Changes to a minibinder against PHOSPHO2

The target was pyridoxal phosphate phosphatase PHOSPHO2 from Euthyneura.

Target sequence: MSEQKPKRFLLVFDFDHSLIDENSDEYITKVAPGGVLPEEIKSLYEEDGWTDYMAEIFKYLHSNGIAPENILSCMSEIALTQGMKELLEFTSTAGCFDHIVISDSNSVFIEHILENKGLSSVINKVFTNPAEFDNNGCLTIKRYHTQDWCTLSTVNLCKGRILKTFIENCHSEGTEYMHVIYVGDGYNDLCPSLALRSEDTTMPRLGFKLHKLIGKIMRKNKPVNRSELKANVVTWETGFDVLKHIQTLIS

Starting binder: MSRSDDDDAPRSRAVRILIRALILLLVDDDDDDGDDDDDDDQFFATLRLANRSAPDIAAALDR

Folding the sequences together gives this model.
Amino acid sequence: MSEQKPKRFLLVFDFDHSLIDENSDEYITKVAPGGVLPEEIKSLYEEDGWTDYMAEIFKYLHSNGIAPENILSCMSEIALTQGMKELLEFTSTAGCFDHIVISDSNSVFIEHILENKGLSSVINKVFTNPAEFDNNGCLTIKRYHTQDWCTLSTVNLCKGRILKTFIENCHSEGTEYMHVIYVGDGYNDLCPSLALRSEDTTMPRLGFKLHKLIGKIMRKNKPVNRSELKANVVTWETGFDVLKHIQTLIS
Amino acid sequence: MSRSDDDDAPRSRAVRILIRALILLLVDDDDDDGDDDDDDDQFFATLRLANRSAPDIAAALDR
Repeated sequence: MSEQKPKRFLLVFDFDHSLIDENSDEYITKVAPGGVLPEEIKSLYEEDGWTDYMAEIFKYLHSNGIAPENILSCMSEIALTQGMKELLEFTSTAGCFDHIVISDSNSVFIEHILENKGLSSVINKVFTNPAEFDNNGCLTIKRYHTQDWCTLSTVNLCKGRILKTFIENCHSEGTEYMHVIYVGDGYNDLCPSLALRSEDTTMPRLGFKLHKLIGKIMRKNKPVNRSELKANVVTWETGFDVLKHIQTLIS
Repeated sequence: MSRSDDDDAPRSRAVRILIRALILLLVDDDDDDGDDDDDDDQFFATLRLANRSAPDIAAALDR
């Protein structure tokens, strides 16, 4: 039998309320004076303007003396969602998984949390809004890209295009994923779920927005409804549910 | 607060905001008593529209 290029599984994580059990962009407000943002800052929020809003929050924190160490220590407080440590211990030792994160958070939050939890070597790639501390210690954030091709996604980050491009690039380098498993919770996870194949799985967190959206899609009276979502649907509450599904795929 | 809007066409942004709002509204109106399939039809029509680019949607609205 001739050698085949290796075939692998891809485990794709949304970050907030998926890999971690908080919304990191909301959690950071605990470092603000008094543990809350003033109404003046909250009023800057605009729909489809998330990275601009976070930039204003970071400027506010800096102007109030919040140092990079305070921000990073706050991020260290956030726990992985129950069962995610055990899941990743299994999939990293199984030797046939690649792990990526696709998130509307930012690179400083995600990379610090992953390092703090000992997961930097397990997660192969992080796709998120680029962030950095500037020379004055102020956290800055930019859009991942500026997109107009997907109305299911925010202007700053189309998860479906990112996932598709990642898979295509891996294929051109000799990696074909037998199954792609997408683990998420929110509205922004719908686009990548719709991009999955019939052999792939979308895993919506039970009771969260993605679960409700997919439930609407799967409620049948019309065959065309099934053509919108090709992937298998398996709900999750903890990383142990993801692990259970993973084990059925590799057996 | 939209200083980065010069990188994003105002009509495309408005379309994304509208589509997201409609999808979320139609999902939240999905009552389990399930008596009216018209909301499901609107949801799928909106979902199919959302799979198109914002410029294409804006052009279709102008016709």

All structures and outcomes were computed, not measured, with each effect judged by comparing predicted interfaces.

The first mutant changed binder alanine 50 to glycine in helix 2. The starting design had no reliable pose, so the alanine's contacts were unknown. With glycine, the binder was expected to bind more tightly, and it became the current lead. Gly50 only grazed target Cys150, Thr151 and Leu152; removing the methyl group may have let the helix approach.

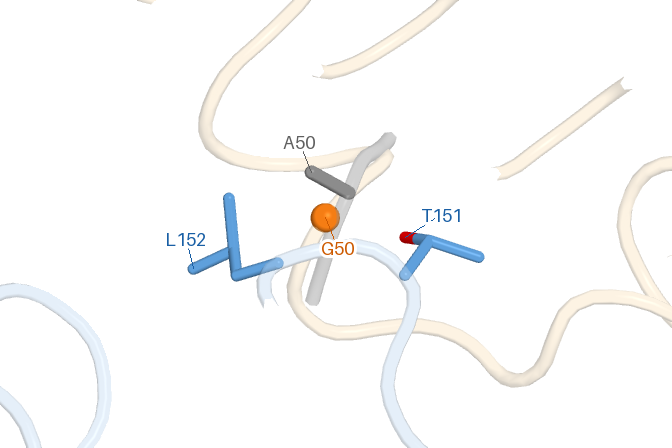
Alanine 50 to glycine near target Thr151 and Leu152, with the old side chain gray, the new orange and target residues blue. Only one of the repeated predictions is pictured each time, with dashes for its possible hydrogen bonds; the description keeps to bonds found in a majority of the models.

Next came isoleucine 19 to phenylalanine and valine 27 to leucine, in binder helix 1. Ile19 had rested on target Thr151, and Val27 on target Lys212, Leu213 and Lys216. The modelled complex seemed more loosely bound, and the pair was dropped. No dependable pose emerged; either larger side chain could have crowded the interface.

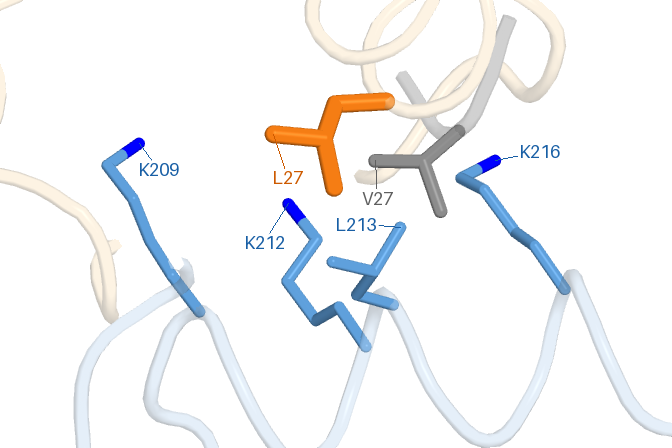
Valine 27 to leucine near target Lys209, Lys212, Leu213 and Lys216.

Binder alanine 21 to arginine was paired with aspartate 32 to glutamine. Ala21, in helix 1, had no lasting partner, while loop residue Asp32 brushed target Arg219. This mutant was predicted to be better than the current lead and replaced it. Gln32 made no stable contact, but Arg21 formed a salt bridge with target Glu47, a plausible though unisolated source of the gain.

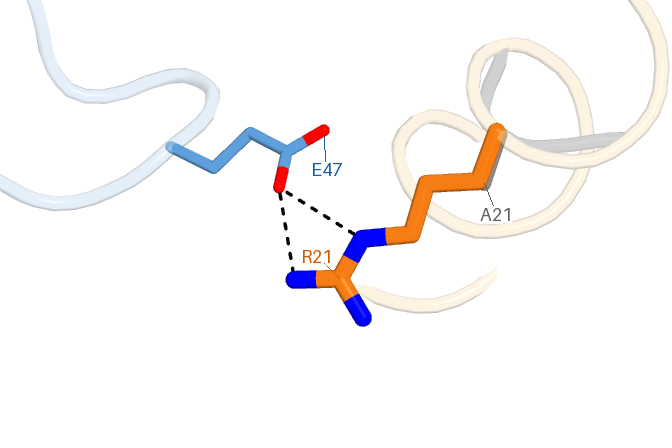
Alanine 21 to arginine near target Glu47.

Arginine 16 to aspartate and leucine 24 to alanine followed in helix 1. Binder Arg16 had salt-bridged target Asp48 and lain against Thr151 and Val155; binder Leu24 had touched target Tyr187 and Lys209. Following these changes, predicted binding was greatly reduced, and neither was kept. The binder could not be placed reliably, perhaps because aspartate repelled the acid that arginine had attracted.

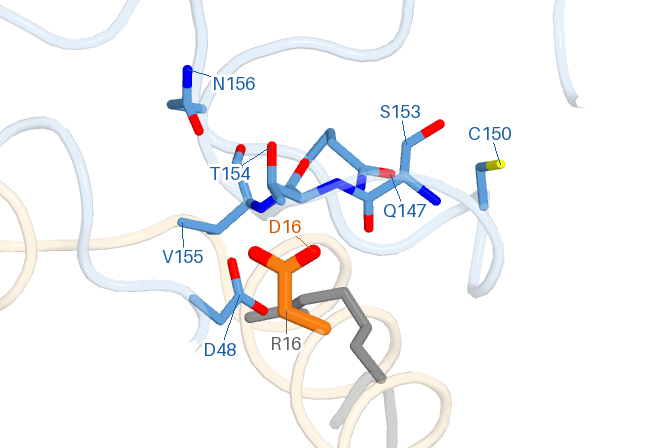
Arginine 16 to aspartate, overlaid on the earlier pose, near target Asp48 and Val155.

Another mutant combined binder leucine 24 to tyrosine, beside target Tyr187 and Lys209, with valine 27 to alanine, beside target Lys212, Leu213 and Lys216. In their presence, modelled binding appeared sharply diminished, and the current lead stood. The pose became uncertain. Tyrosine may have been too bulky, or alanine too small to preserve the packing.

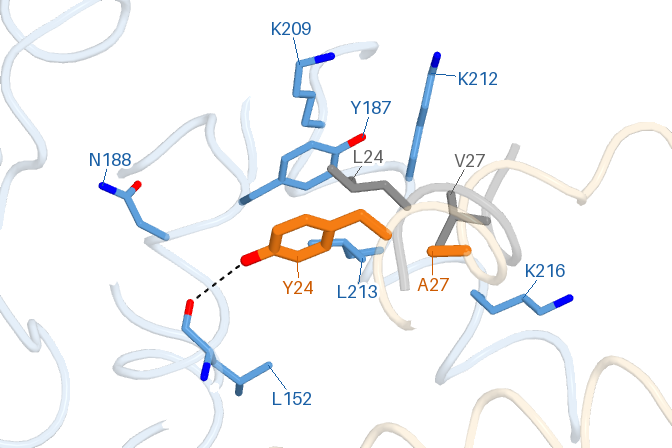
Leucine 24 to tyrosine and valine 27 to alanine near target Tyr187, Lys209, Leu213 and Lys216.

Binder aspartate 5 to phenylalanine altered a loop residue with no regular partner, while arginine 21 to isoleucine altered the partner of target Glu47. With both, the binder was expected to bind far less tightly, and they were discarded. No clear pose remained. The lost salt bridge was a likely cause, though the phenylalanine could have contributed.

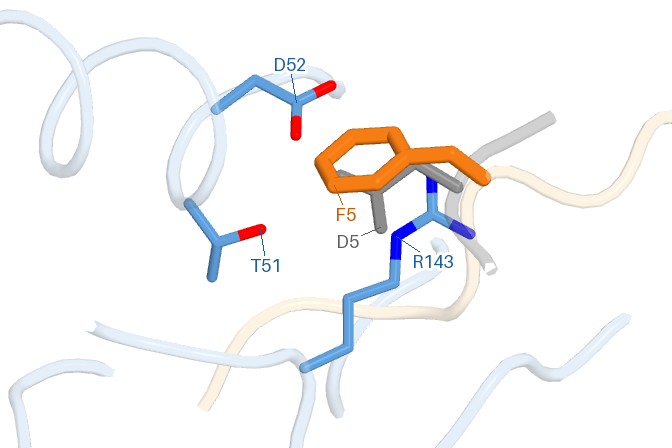
Aspartate 5 to phenylalanine, overlaid on the earlier pose, near target Thr51, Asp52 and Arg143.

Aspartate 31 to glutamate lengthened a binder loop residue that had no persistent target contact. The predicted complex seemed about as tightly bound, so the current lead stayed. Glutamate kept the charge and likewise found no partner. Elsewhere, binder Asp8 left target Asp48 and Val155.

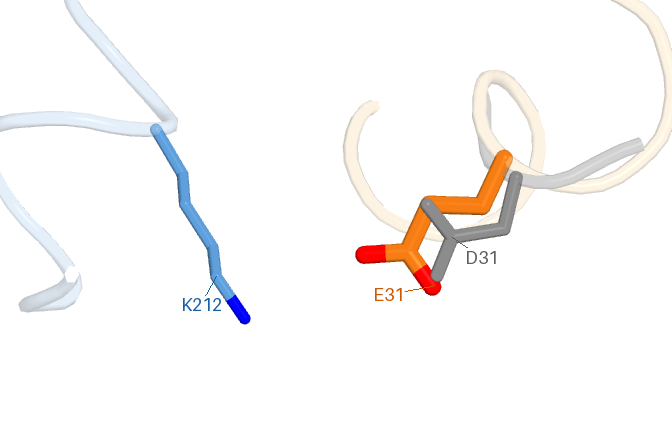
Aspartate 31 to glutamate near target Lys212.

Binder arginine 13 to methionine came with alanine 54 to proline. Arg13, in helix 1, had salt-bridged target Glu46, hydrogen-bonded to the Glu47 backbone and touched Asp48. In helix 3, Ala54 had shared a backbone hydrogen bond with target Asp148. The prediction was far worse than for the current lead, which remained. No trustworthy pose formed. Methionine cannot make arginine's polar bonds, and proline has no backbone hydrogen to donate, so this mutant alone left both suspect.

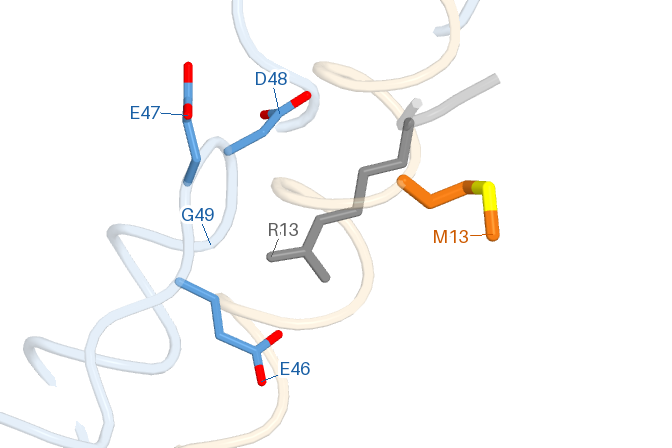
Arginine 13 to methionine, overlaid on the earlier pose, near target Glu46, Glu47 and Asp48.

Isoleucine 23 to leucine reshaped a binder helix 1 residue lying against target Tyr187. Following this change, computed binding was enhanced, and it was carried forward. Leu23 still met that ring, and binder Leu24 now reached target Leu213, although two hydrogen bonds were lost and some like charges drew closer. Leucine branches farther from the backbone, which may have suited both helix and packing.

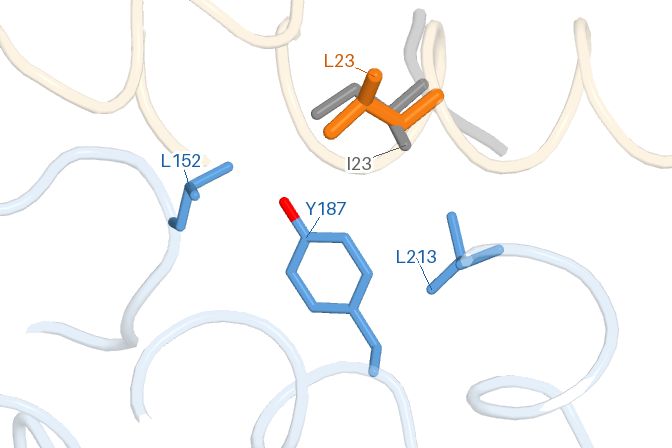
Isoleucine 23 to leucine near target Leu152, Tyr187 and Leu213.

Binder isoleucine 19 to valine was then combined with alanine 54 to proline; the old residues had contacted target Thr151 and the Asp148 backbone, respectively. In their new form, predicted binding appeared enhanced, and this mutant became the current lead. Val19 still touched target Thr151, while Pro54 nestled against target Trp149, Cys150 and Thr151. Binder Arg13 regained its hydrogen bond to target Glu47, and binder Asp40 paired with target Arg219. Proline's packing may have repaid the lost backbone bond, and its acceptance here suggested that methionine 13 had caused the earlier loss.

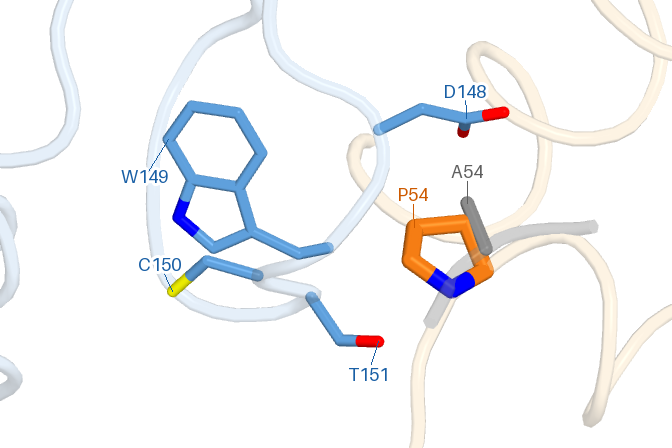
Alanine 54 to proline near target Asp148, Trp149, Cys150 and Thr151.

Binder leucine 23 to glutamate revisited the contact with target Tyr187. With glutamate, the binder was expected to bind much less tightly, so leucine stayed. The mutant had no convincing pose, probably because burying a charge in this hydrophobic contact meant stripping away its water.

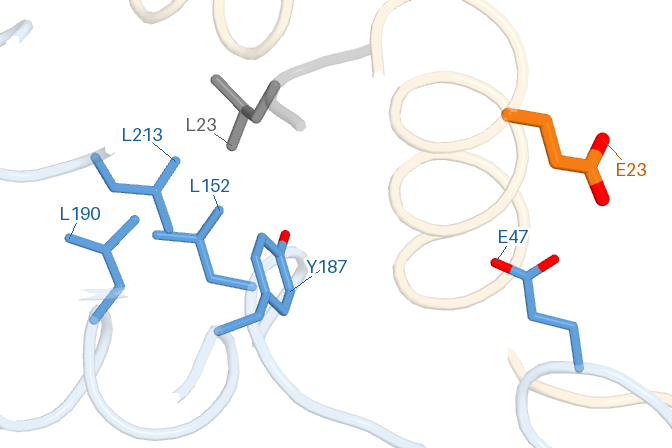
Leucine 23 to glutamate, overlaid on the earlier pose, near target Tyr187, Leu190 and Leu213.

Binder arginine 20 to lysine accompanied aspartate 39 to asparagine. Arg20, in helix 1, had bridged to target Glu47 and touched Tyr187, close to the target's positive Lys209; Asp39, in helix 2, had no consistent contact. The modelled complex seemed more tightly bound, and both changes were kept. Lys20 retained only the tyrosine contact, and Asn39 hydrogen-bonded to target Lys216. Binder Asp6 gained a backbone hydrogen bond with target Arg143, while binder Asp40 lost target Arg219. Less repulsion or the new bonds could explain the gain.

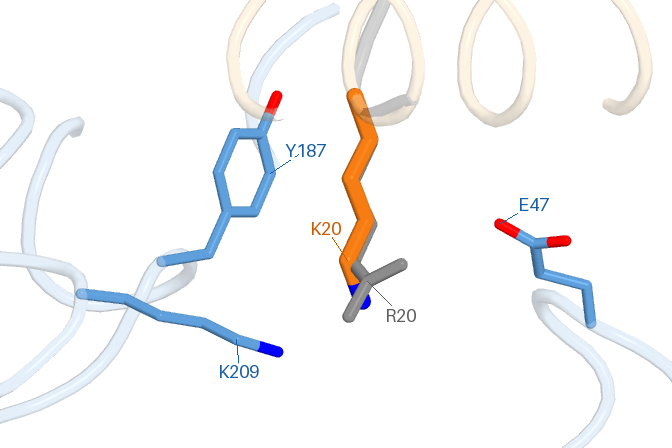
Arginine 20 to lysine near target Glu47, Tyr187 and Lys209.

Serine 53 to threonine changed a binder loop residue resting on target Trp149. The mutant was predicted to be much worse than the current lead and was set aside. Its placement was uncertain; there may have been no room for another methyl group.

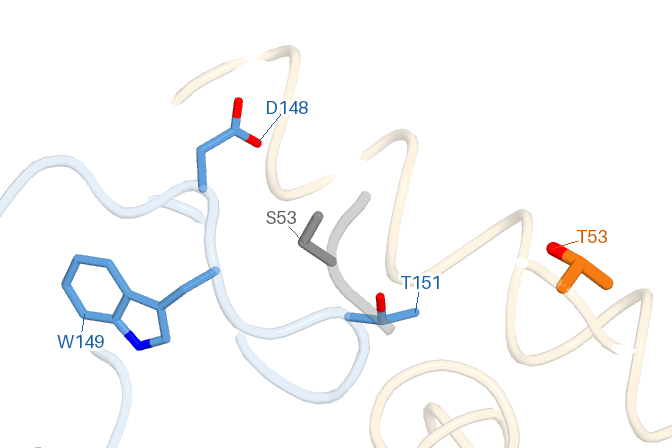
Serine 53 to threonine, overlaid on the earlier pose, near target Asp148, Trp149 and Thr151.

Binder aspartate 7 to glutamate was joined by phenylalanine 44 to alanine. Loop residue Asp7 had skimmed target Arg143 and Thr146, and Phe44, in helix 2, had leaned on target Ile217 and Asn225. Following these changes, predicted binding was essentially unaltered, and neither was adopted. Glu7 grazed target Thr146 and Ala44 grazed target Asn225. New bonds from binder Asp28 and Asn51 to target Lys209 and Glu228, respectively, may have offset the lost packing.

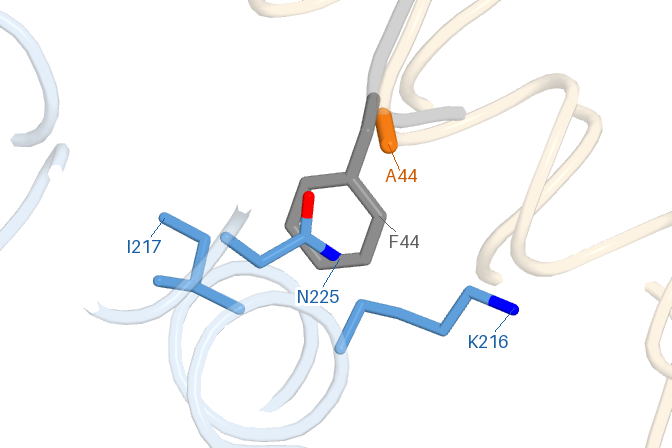
Phenylalanine 44 to alanine near target Lys216, Ile217 and Asn225.

Aspartate 37 to glutamate extended a binder helix 2 residue salt-bridged to target Lys220. In its presence, computed binding appeared largely unaffected, and the current lead held. Glu37 lost the bridge and only brushed target Lys222, suggesting that the bridge was dispensable.

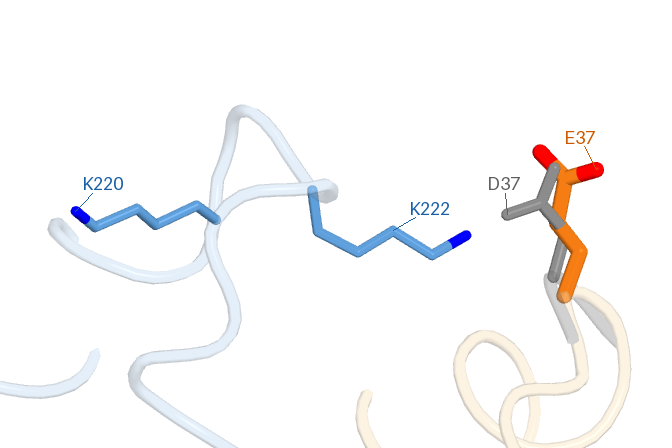
Aspartate 37 to glutamate near target Lys220 and Lys222.

Proline 10 to arginine and leucine 24 to glutamate came together in binder helix 1. Pro10 had no regular partner; Leu24 had touched target Tyr187, Lys209 and Leu213. The binder was expected to bind about as tightly, and the pair was not retained. Arg10 stayed unengaged, while Glu24 kept only target Lys209, which gained a salt bridge with binder Asp28. That nearby positive charge may have made an acid tolerable.

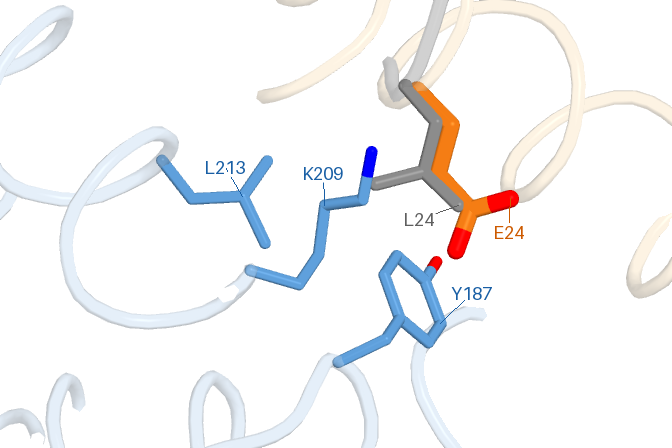
Leucine 24 to glutamate near target Tyr187, Lys209 and Leu213.

Binder aspartate 31 to glutamate recurred on the newer lead, where the aspartate still lacked a partner. The predicted complex seemed about as tightly bound, and aspartate remained. Glu31 again made no lasting contact, and shifts elsewhere, around target Asp148 and Arg219, had little apparent net effect.

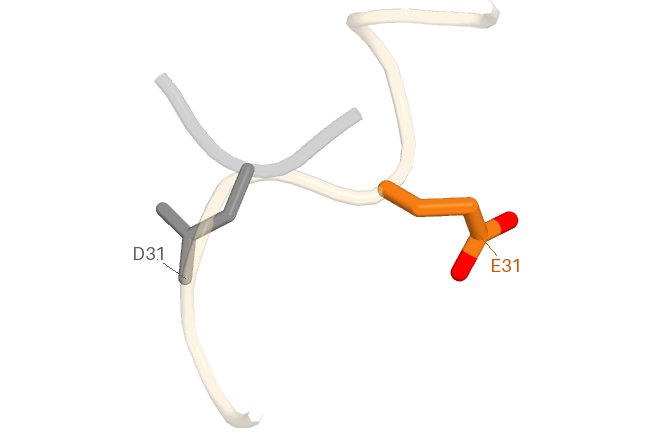
Aspartate 31 to glutamate, with the old binder overlaid on the new pose and no target residue near enough to draw.

Binder arginine 16 to methionine replaced a residue that bridged target Asp48 and Asp148 and touched Thr151 and Val155. The prediction was far worse than for the current lead, and the change was rejected. No reliable pose survived. Methionine is long but uncharged, so, as with aspartate here, losing the positive charge was the likely cause.

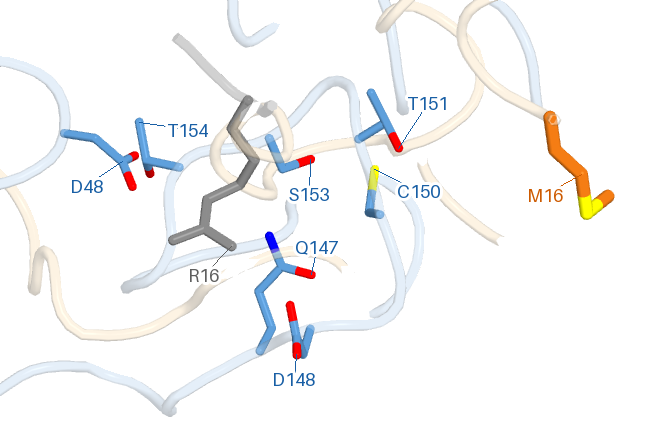
Arginine 16 to methionine, overlaid on the earlier pose, near target Asp48, Asp148 and Thr151.

The best design overall carried Val19, Lys20, Arg21, Leu23, Gln32, Asn39, Gly50 and Pro54. It had a confidently modelled interface and was predicted to bind far better than the start.

Final binder: MSRSDDDDAPRSRAVRILVKRLLLLLVDDDDQDGDDDDNDDQFFATLRLGNRSPPDIAAALDR

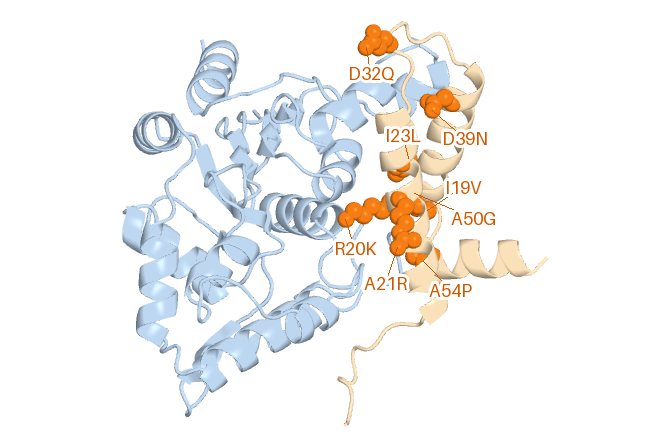
The whole final complex, with the target pale blue, the binder pale orange and side chains that differ from the start as orange spheres.

The predictions favored binder arginines at 13, 16 and 21 facing the target's acidic Glu46, Glu47, Asp48 and Asp148, with the cleanest evidence at 16. They favored leucine at 23 against target Tyr187 and, judging from paired changes, valine at 27 against target Leu213, lysine at 20 and asparagine at 39. Along the target loop from Trp149 to Leu152, they preferred compact binder residues: Gly50, Ser53 and, together, Val19 and Pro54. Binder positions 31, 37 and 44 seemed forgiving, and 24 accepted glutamate. The predictions argued against removing those arginines, putting an acid at 23, enlarging Ser53 and, less certainly, enlarging position 19 or resizing Val27.